Minibinder variants against an MmcQ/YjbR family DNA-binding protein

The target is an MmcQ/YjbR family DNA-binding protein from Paenibacillaceae.

Target sequence: MSNDELKSELGLAMLRSAREIYSKLPSIEEKIDGFGHSVVKVGGKTFIMIGEGEEGNSPGMSIKADKETQQMLIARGDYSRTPYIGQHGWVSIHADRIQDWNELGELIVEAYLRQAPKKLRQSYLDSVKDR

Starting minibinder, 75 residues: MTVEEIVELVRRMQEKETDEVGKETAKEAVEIVKKPVKEWPEEFEKLIEKYEKEIDIPVAAVLLFYKDKAKKLLQ

The predicted pose of the binder on its target:
């Protein structure tokens, strides 16, 4: 049975799927912020936020991207600009709009690398090259 | 959203933040909500500007959220 702390089946499924991706990344910290969001950090920097949304909105995920990637994703129509912090490259997607977990997984890893301290990013990249 | 709900959210922010800049920011936010509500939008804006280079972006989003809700209370 899913965790009783989350309310929606869709939100719980999204969180579980995201965890399968980011839990494998080194040196991450998952926390609950002051708004009840699940935030995932590397080196003190948040790279994704997951929550139920405001006033009965669909649960969703917000991801740190670069400006070029953000513009492309928004132009496709499945992502939107994240409120308040969108000028910093953040995009959001509602759980019921997620159609491609392979793509989203790549976005999650890219967000991690973008926020990771330089030494950790290099260490990670070196570890995948040693194969 | 009521004044009391905003104050409670700010207090929970202070309880939940674990990194040093987040803790300092939350501590100052608690002091802001002790002031008259009419002062809150400007005080939150000053807090965001004070820590602009140091705070994690989601913390900045939370402070902007408090500023926005305070402005709506004063309409």

All structures and changes in binding described here are computed predictions, not laboratory measurements.

The first step is A61V. With this mutation, the binder likely ranks below the starting design. Position 61 lies in the binder's fourth helix, but neither version can be placed reliably on the target, so there are no contacts to explain the difference. The starting design stays.

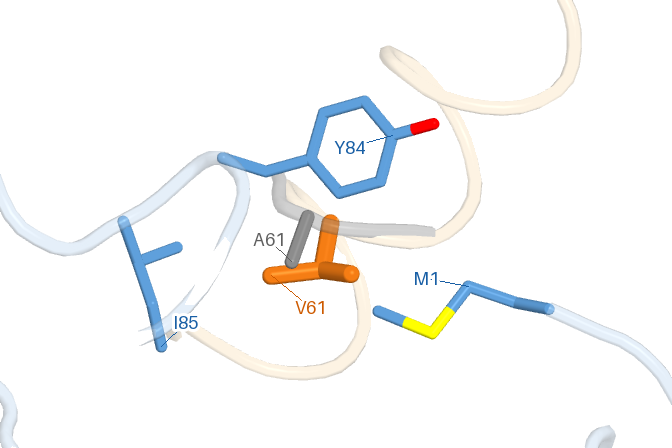
A61V, with the old side chain in gray, the new one in orange and target residues Met1, Tyr84 and Ile85 in blue. These views use one predicted model apiece and draw its polar contacts as dashes; only those that persist from model to model count as bonds in the text.

Assuming the binder acquires A61Y and V62T, the complex is predicted to be far more stable. The fourth helix now has a defined seat: Tyr61 lies against the target's Phe35, His37, Met49, Pro83, Tyr84 and Ile85, and Thr62 also meets target Phe35. A broad aromatic ring plausibly covers this largely nonpolar patch better than alanine or valine, although the step does not separate the two mutations. Both are carried forward.

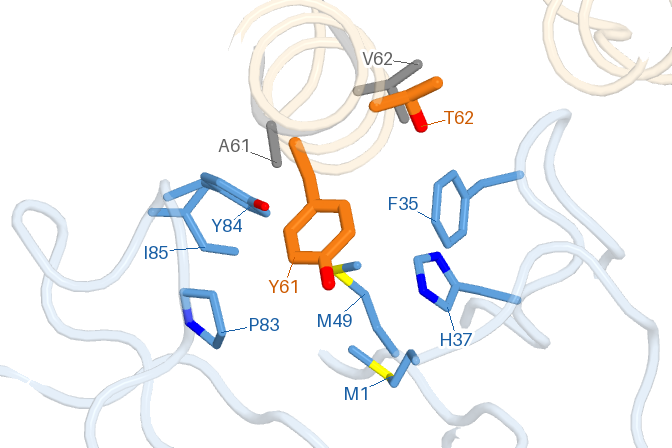
A61Y and V62T, with target residues Phe35, His37, Met49, Pro83, Tyr84 and Ile85.

As far as predicted binding goes, the pair D19Y and F65S is strongly detrimental. In the best design so far, loop residue Asp19 only grazes the target's Lys31 and Lys41, while Phe65, in the fourth helix, rests on target Phe35 and Tyr84. The variant has no dependable placement and is dropped. Trading aromatic packing for a small polar serine is a likely cause, but the loop mutation may contribute.

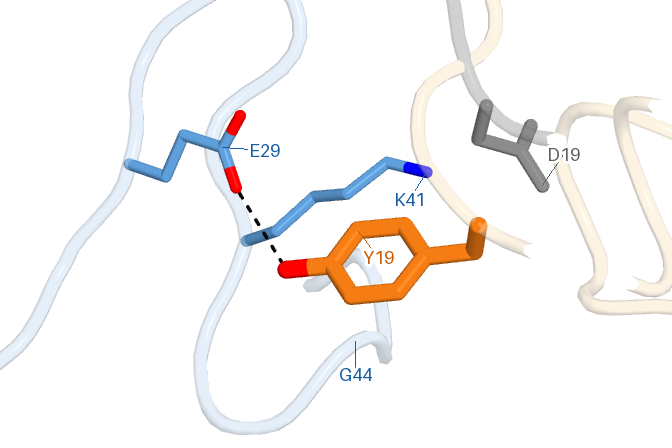
D19Y, with target residues Glu29, Lys41 and Gly44.

The computed effect of R12Y with E17D on binding is very unfavorable. Arg12, in the binder's first helix, forms a salt bridge with target Asp4, and loop residue Glu17 hydrogen-bonds to the backbone of target Gly34. Tyrosine removes the positive charge and aspartate shortens the reach, so either could explain why the model no longer settles on a binding mode. Neither is kept.

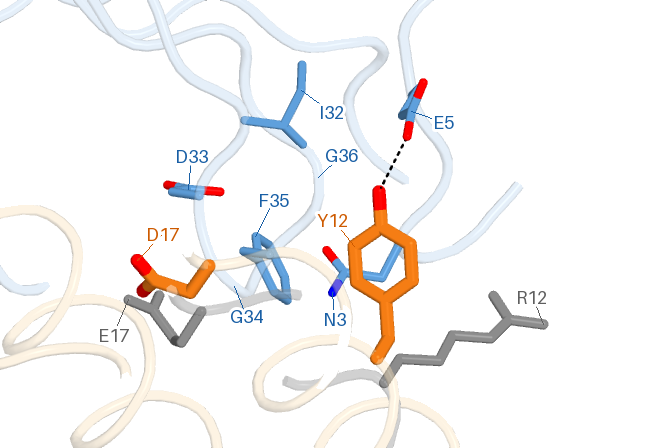
R12Y and E17D, with target residues Asn3, Glu5, Asp33, Gly34 and Phe35.

Between the best design so far and a variant with D19P and D56N, the better predicted binder is the former, by a wide margin. The binder's loop residue Asp56 makes a salt bridge with target Lys41, touches Lys45 and hydrogen-bonds to both the backbone and side chain of Thr46. Asparagine has a similar shape but lacks the charge that suits these lysines. That loss, or proline constraining the loop at 19, may be why the variant cannot be placed with confidence.

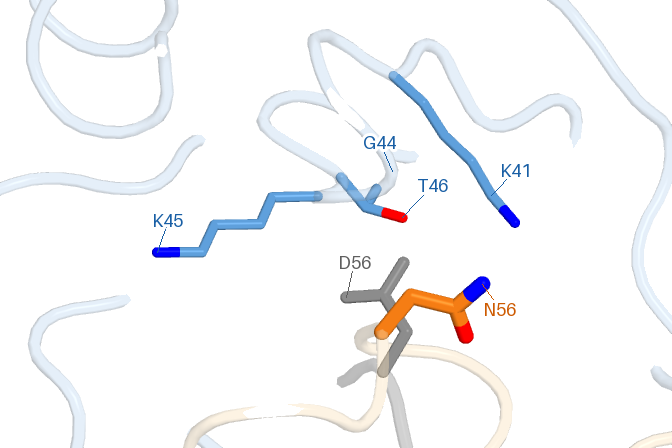
D56N, with target residues Lys41, Gly44, Lys45 and Thr46.

The model says that D19P combined with L64V greatly weakens the interface. Leu64, in the binder's fourth helix, leans on target Tyr84, whereas the variant has no reliable arrangement on the target. Valine is shorter and less suited to a helix, but the proline is present again, so the cost cannot be assigned to position 64. Both mutations are discarded.

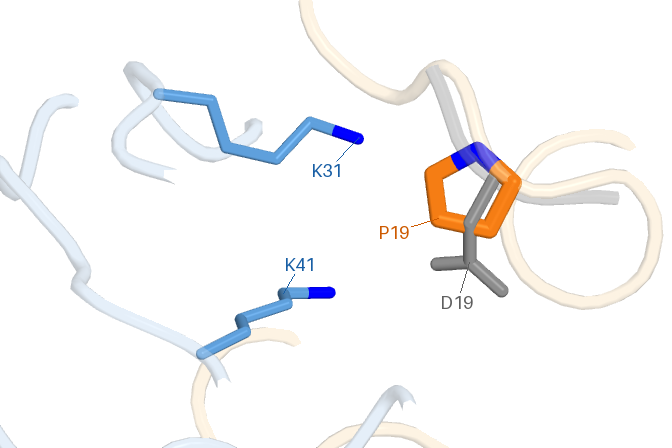
D19P laid onto the earlier design's pose, with target residues Lys31 and Lys41.

With E17P and L64V, the binder is expected to rank far below the best design so far. Its position on the target is again uncertain. Proline cannot reproduce the hydrogen bond from Glu17 to target Gly34, and valine may fall short of target Tyr84. The repeated loss casts suspicion on L64V, though each time it comes with a loop proline.

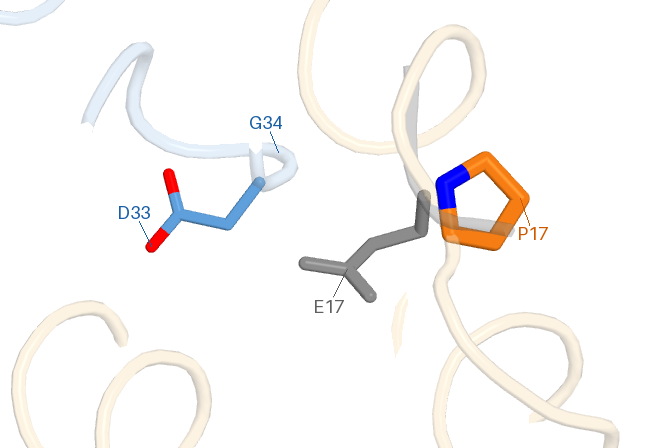
E17P laid onto the earlier design's pose, with target residues Asp33 and Gly34.

If the binder takes on T18K and Y61F, the modelled complex is less stable. Loop residue Thr18 hydrogen-bonds to target Lys31, while Lys18 makes no lasting contact, perhaps because like charges repel. Phe61 keeps the tyrosine's partners except target Phe35. Elsewhere, binder Lys16 gains contact with target Gly34, and binder Asp56 loses contact with target Lys45. A ring without the hydroxyl seems enough to hold the binding mode, but the loss could come from either mutation, and neither is kept.

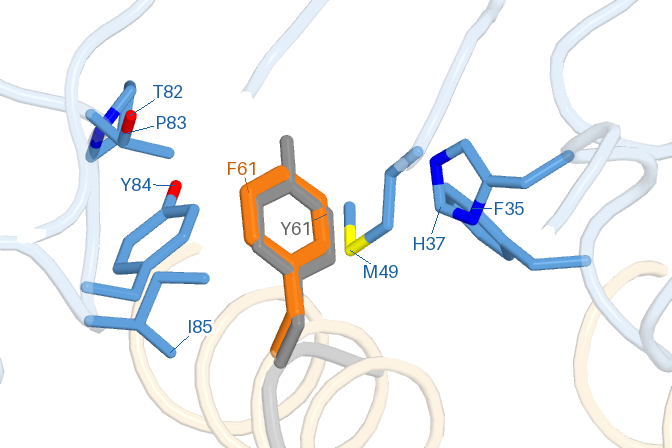
Y61F, with target residues Phe35, His37, Met49, Pro83, Tyr84 and Ile85.

For binding the target, E17Q alone is predicted to be detrimental. Glutamine is about the size of glutamate, yet it loses the hydrogen bond and packing at target Gly34, which suggests that the carboxylate is the better partner for this backbone. Binder Asp56 also parts from target Lys45. New contacts from binder Lys16 to target Gly34 and from binder Tyr66 to target Phe35 do not make up the difference, and Glu17 stays.

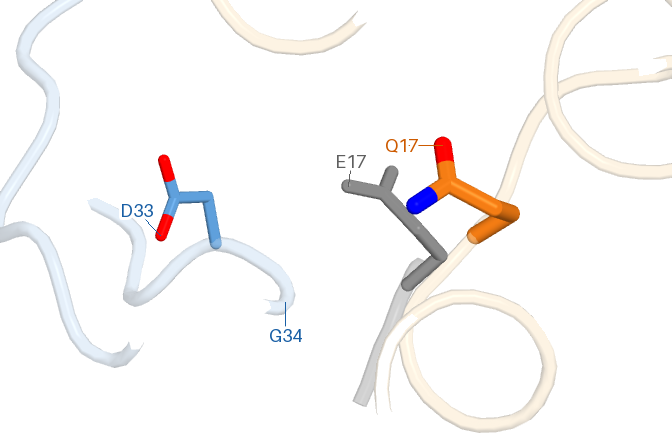
E17Q, with target residues Asp33 and Gly34.

The predicted effect of K16N with D19W is strongly detrimental. Lys16, in the binder's first helix, forms a salt bridge with target Glu5 that neutral asparagine cannot make. Tryptophan, meanwhile, puts a bulky ring where a small acid sits near the target's Lys31 and Lys41. The variant has no trustworthy placement to show which matters more, and it is set aside.

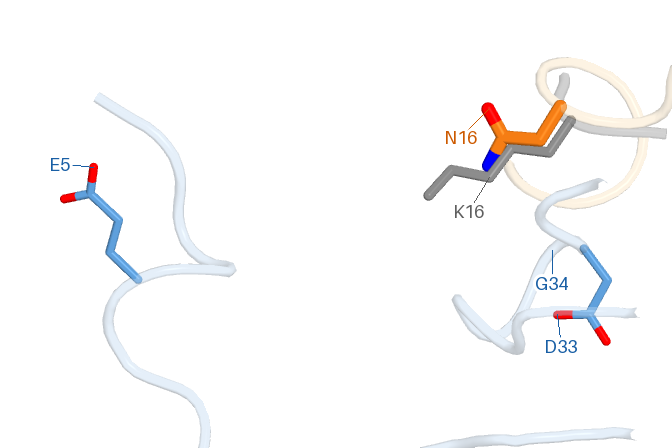
K16N, with target residues Glu5, Asp33 and Gly34.

Of the best design so far and its A60L variant, the better predicted binder is the variant. Ala60, in the fourth helix, has no consistent contact with the target, whereas leucine reaches the target's Ile85 and His88. Binder Asp56 also gains packing against target Thr46. The longer nonpolar side chain probably extends the buried patch beside binder Tyr61. A60L is carried forward with A61Y and V62T.

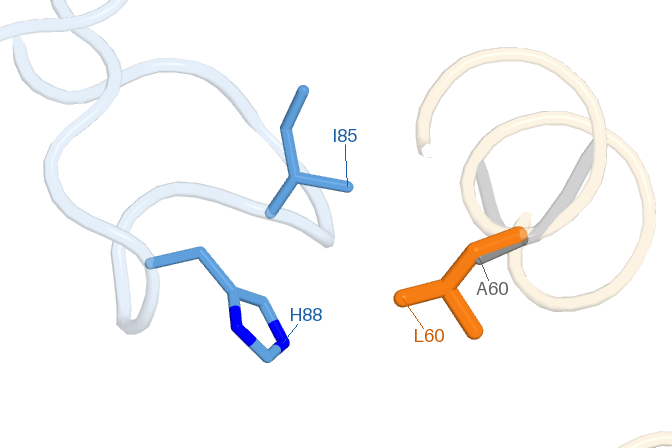
A60L, with target residues Ile85 and His88.

According to the model, Y61I severely weakens the interface. Tyr61 spans the target's Phe35, His37, Met49, Tyr84 and Ile85, and with isoleucine the binder has no clear seat. This step isolates position 61 and suggests that being hydrophobic is not enough there. The flat rings of tyrosine and phenylalanine both support a defined complex, while alanine, valine and isoleucine appear only in designs without one. Tyr61 stays.

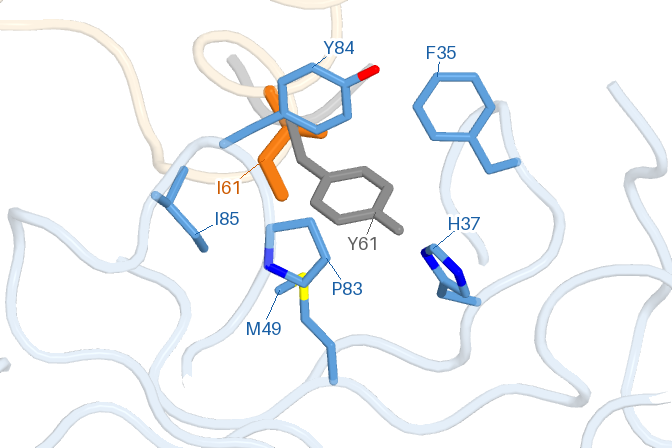
Y61I, with target residues Phe35, His37, Met49, Pro83, Tyr84 and Ile85.

With E17I, the binder likely ranks below the best design so far. The isoleucine side chain cannot hydrogen-bond to the backbone of target Gly34 and finds no stable contact in exchange. The salt bridge between binder Arg12 and target Asp4 also disappears. Together with E17Q, this suggests that glutamate helps position this part of the binder, and it is retained.

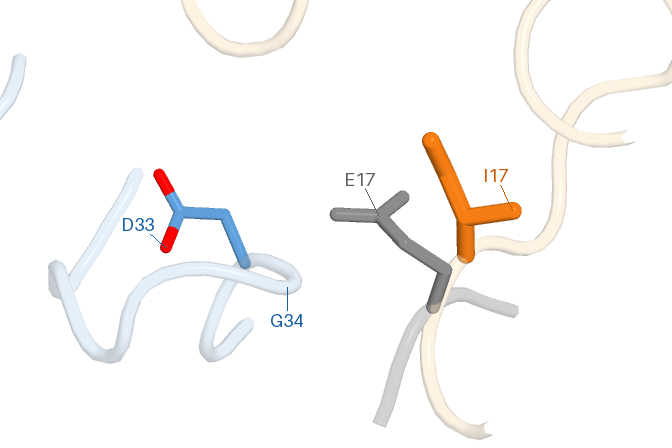
E17I, with target residues Asp33 and Gly34.

Assuming the binder acquires M13R, the complex is expected to be about as stable as before. At this position in the first helix, methionine and arginine both rest against target Gly34, probably because each offers a long, flexible chain. Binder Lys16 gains a hydrogen bond to the backbone of target Asn3, with no clear benefit. The best design so far keeps Met13.

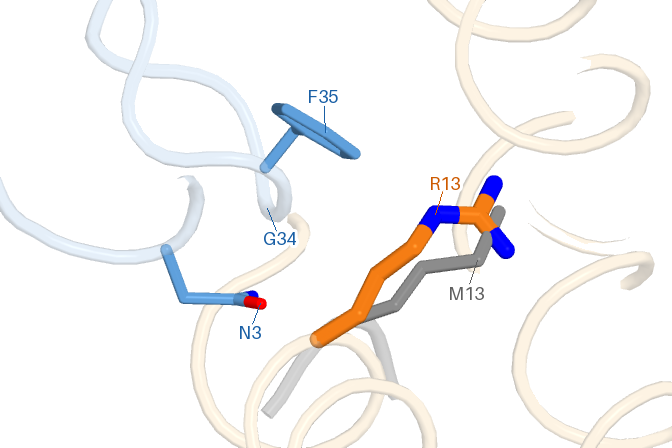
M13R, with target residues Asn3, Gly34 and Phe35.

As far as computed binding goes, L60V together with T62A is beneficial. Val60 only brushes target Ile85, giving up the leucine's packing against Ile85 and His88, while Ala62 still meets target Phe35. Binder Leu9 now reaches Phe35 too, and binder Tyr61 loses the target's His37 and Met49. These contacts do not readily explain the gain. Alanine favors a helix more than threonine does, and smaller side chains may let the binder settle differently, but neither mutation is tested alone. Both are carried forward.

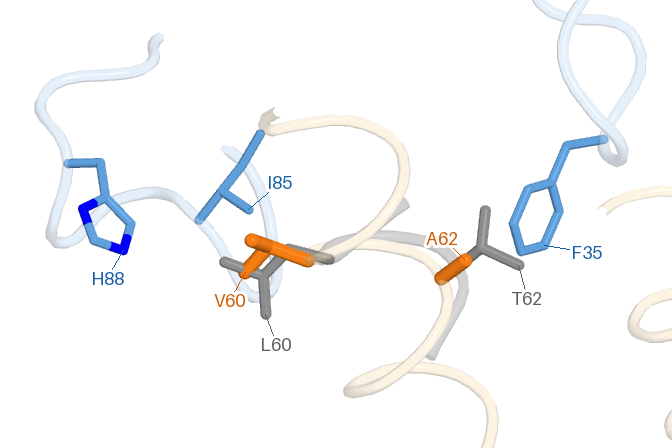
L60V and T62A, with target residues Phe35, Ile85 and His88.

The modelled effect of D56N with Y61I on binding is very unfavorable. Binder Asp56 engages the target's Lys41, Lys45 and Thr46, and binder Tyr61 covers target Phe35, Tyr84 and Ile85. Without the charge and the ring, no convincing complex forms in the model, and the variant is dropped. Y61I alone already causes a large loss, so this step says little about asparagine.

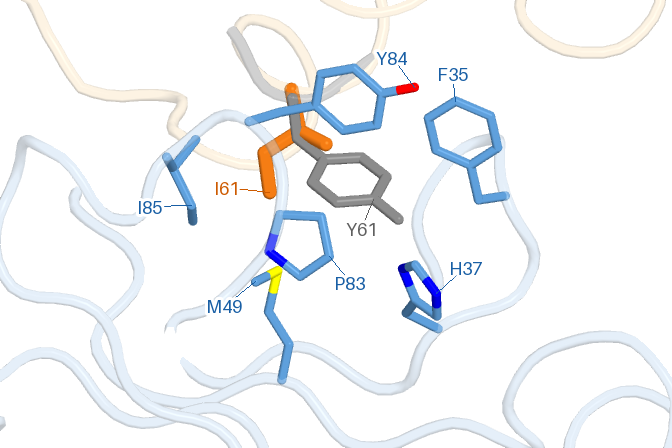
Y61I, with target residues Phe35, His37, Met49, Pro83, Tyr84 and Ile85.

Between the best design so far and a variant with D56L and F65M, the former is predicted to bind far better. Leucine at 56 offers no salt bridge to target Lys41 and no side-chain hydrogen bonds to Thr46. Methionine at 65 remains nonpolar but removes the ring that meets target Phe35 and Tyr84. Either change could account for the variant's uncertain placement, and neither is kept.

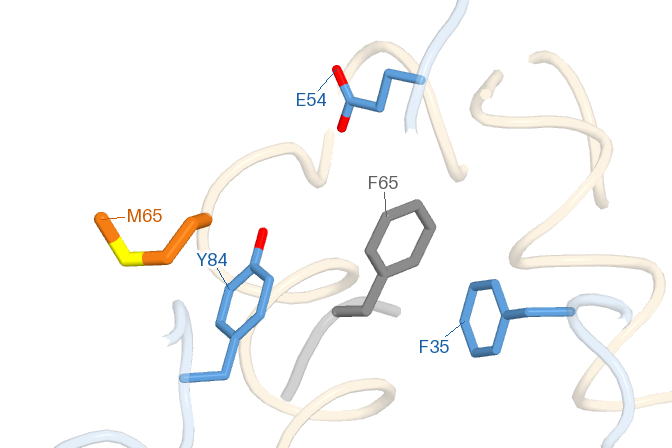
F65M laid onto the earlier design's pose, with target residues Phe35, Glu54 and Tyr84.

The best design overall differs from the start by A60V, A61Y and V62A. It is predicted to bind far better, through a confidently modelled interface.

Final sequence: MTVEEIVELVRRMQEKETDEVGKETAKEAVEIVKKPVKEWPEEFEKLIEKYEKEIDIPVVYALLFYKDKAKKLLQ

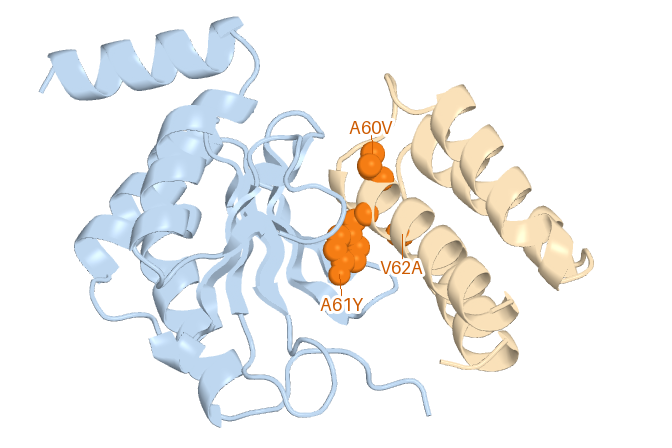
The whole final complex, with the target in pale blue, the binder in pale orange and the side chains that differ from the start as orange spheres.

The predictions favor a binder whose fourth helix presents aromatic and nonpolar side chains to the target's Phe35, Tyr84 and Ile85. The clearest preference is for an aromatic ring at 61, with tyrosine in the best design. Binder Leu64 and Phe65 look worth keeping, though they are changed only in pairs. At 60 and 62, valine with alanine ranks above leucine with threonine, so more bulk is not always preferred. Other contacts go untested: binder Ile57 meets target Thr46, Ile85, His88 and Trp90, binder Pro58 meets target Val39, Thr46 and Met49, binder Leu9 touches target Phe35, and binder Asp68 hydrogen-bonds to target Tyr84.

Around this core, the favored designs keep polar partners: Asp56 for the target's Lys41 and Thr46, Arg12 for its Asp4 and Thr18 for its Lys31, with Lys16 lying along target Ile32 to Gly34. Support for these also comes from paired mutations. Glutamate at 17 is preferred to glutamine or isoleucine, although it is not among the final design's main contacts. The predictions argue against valine or isoleucine at 61 and, less directly, against removing the charge at 56 or the ring at 65, placing proline at 17 or 19, or putting a large aromatic residue at 19.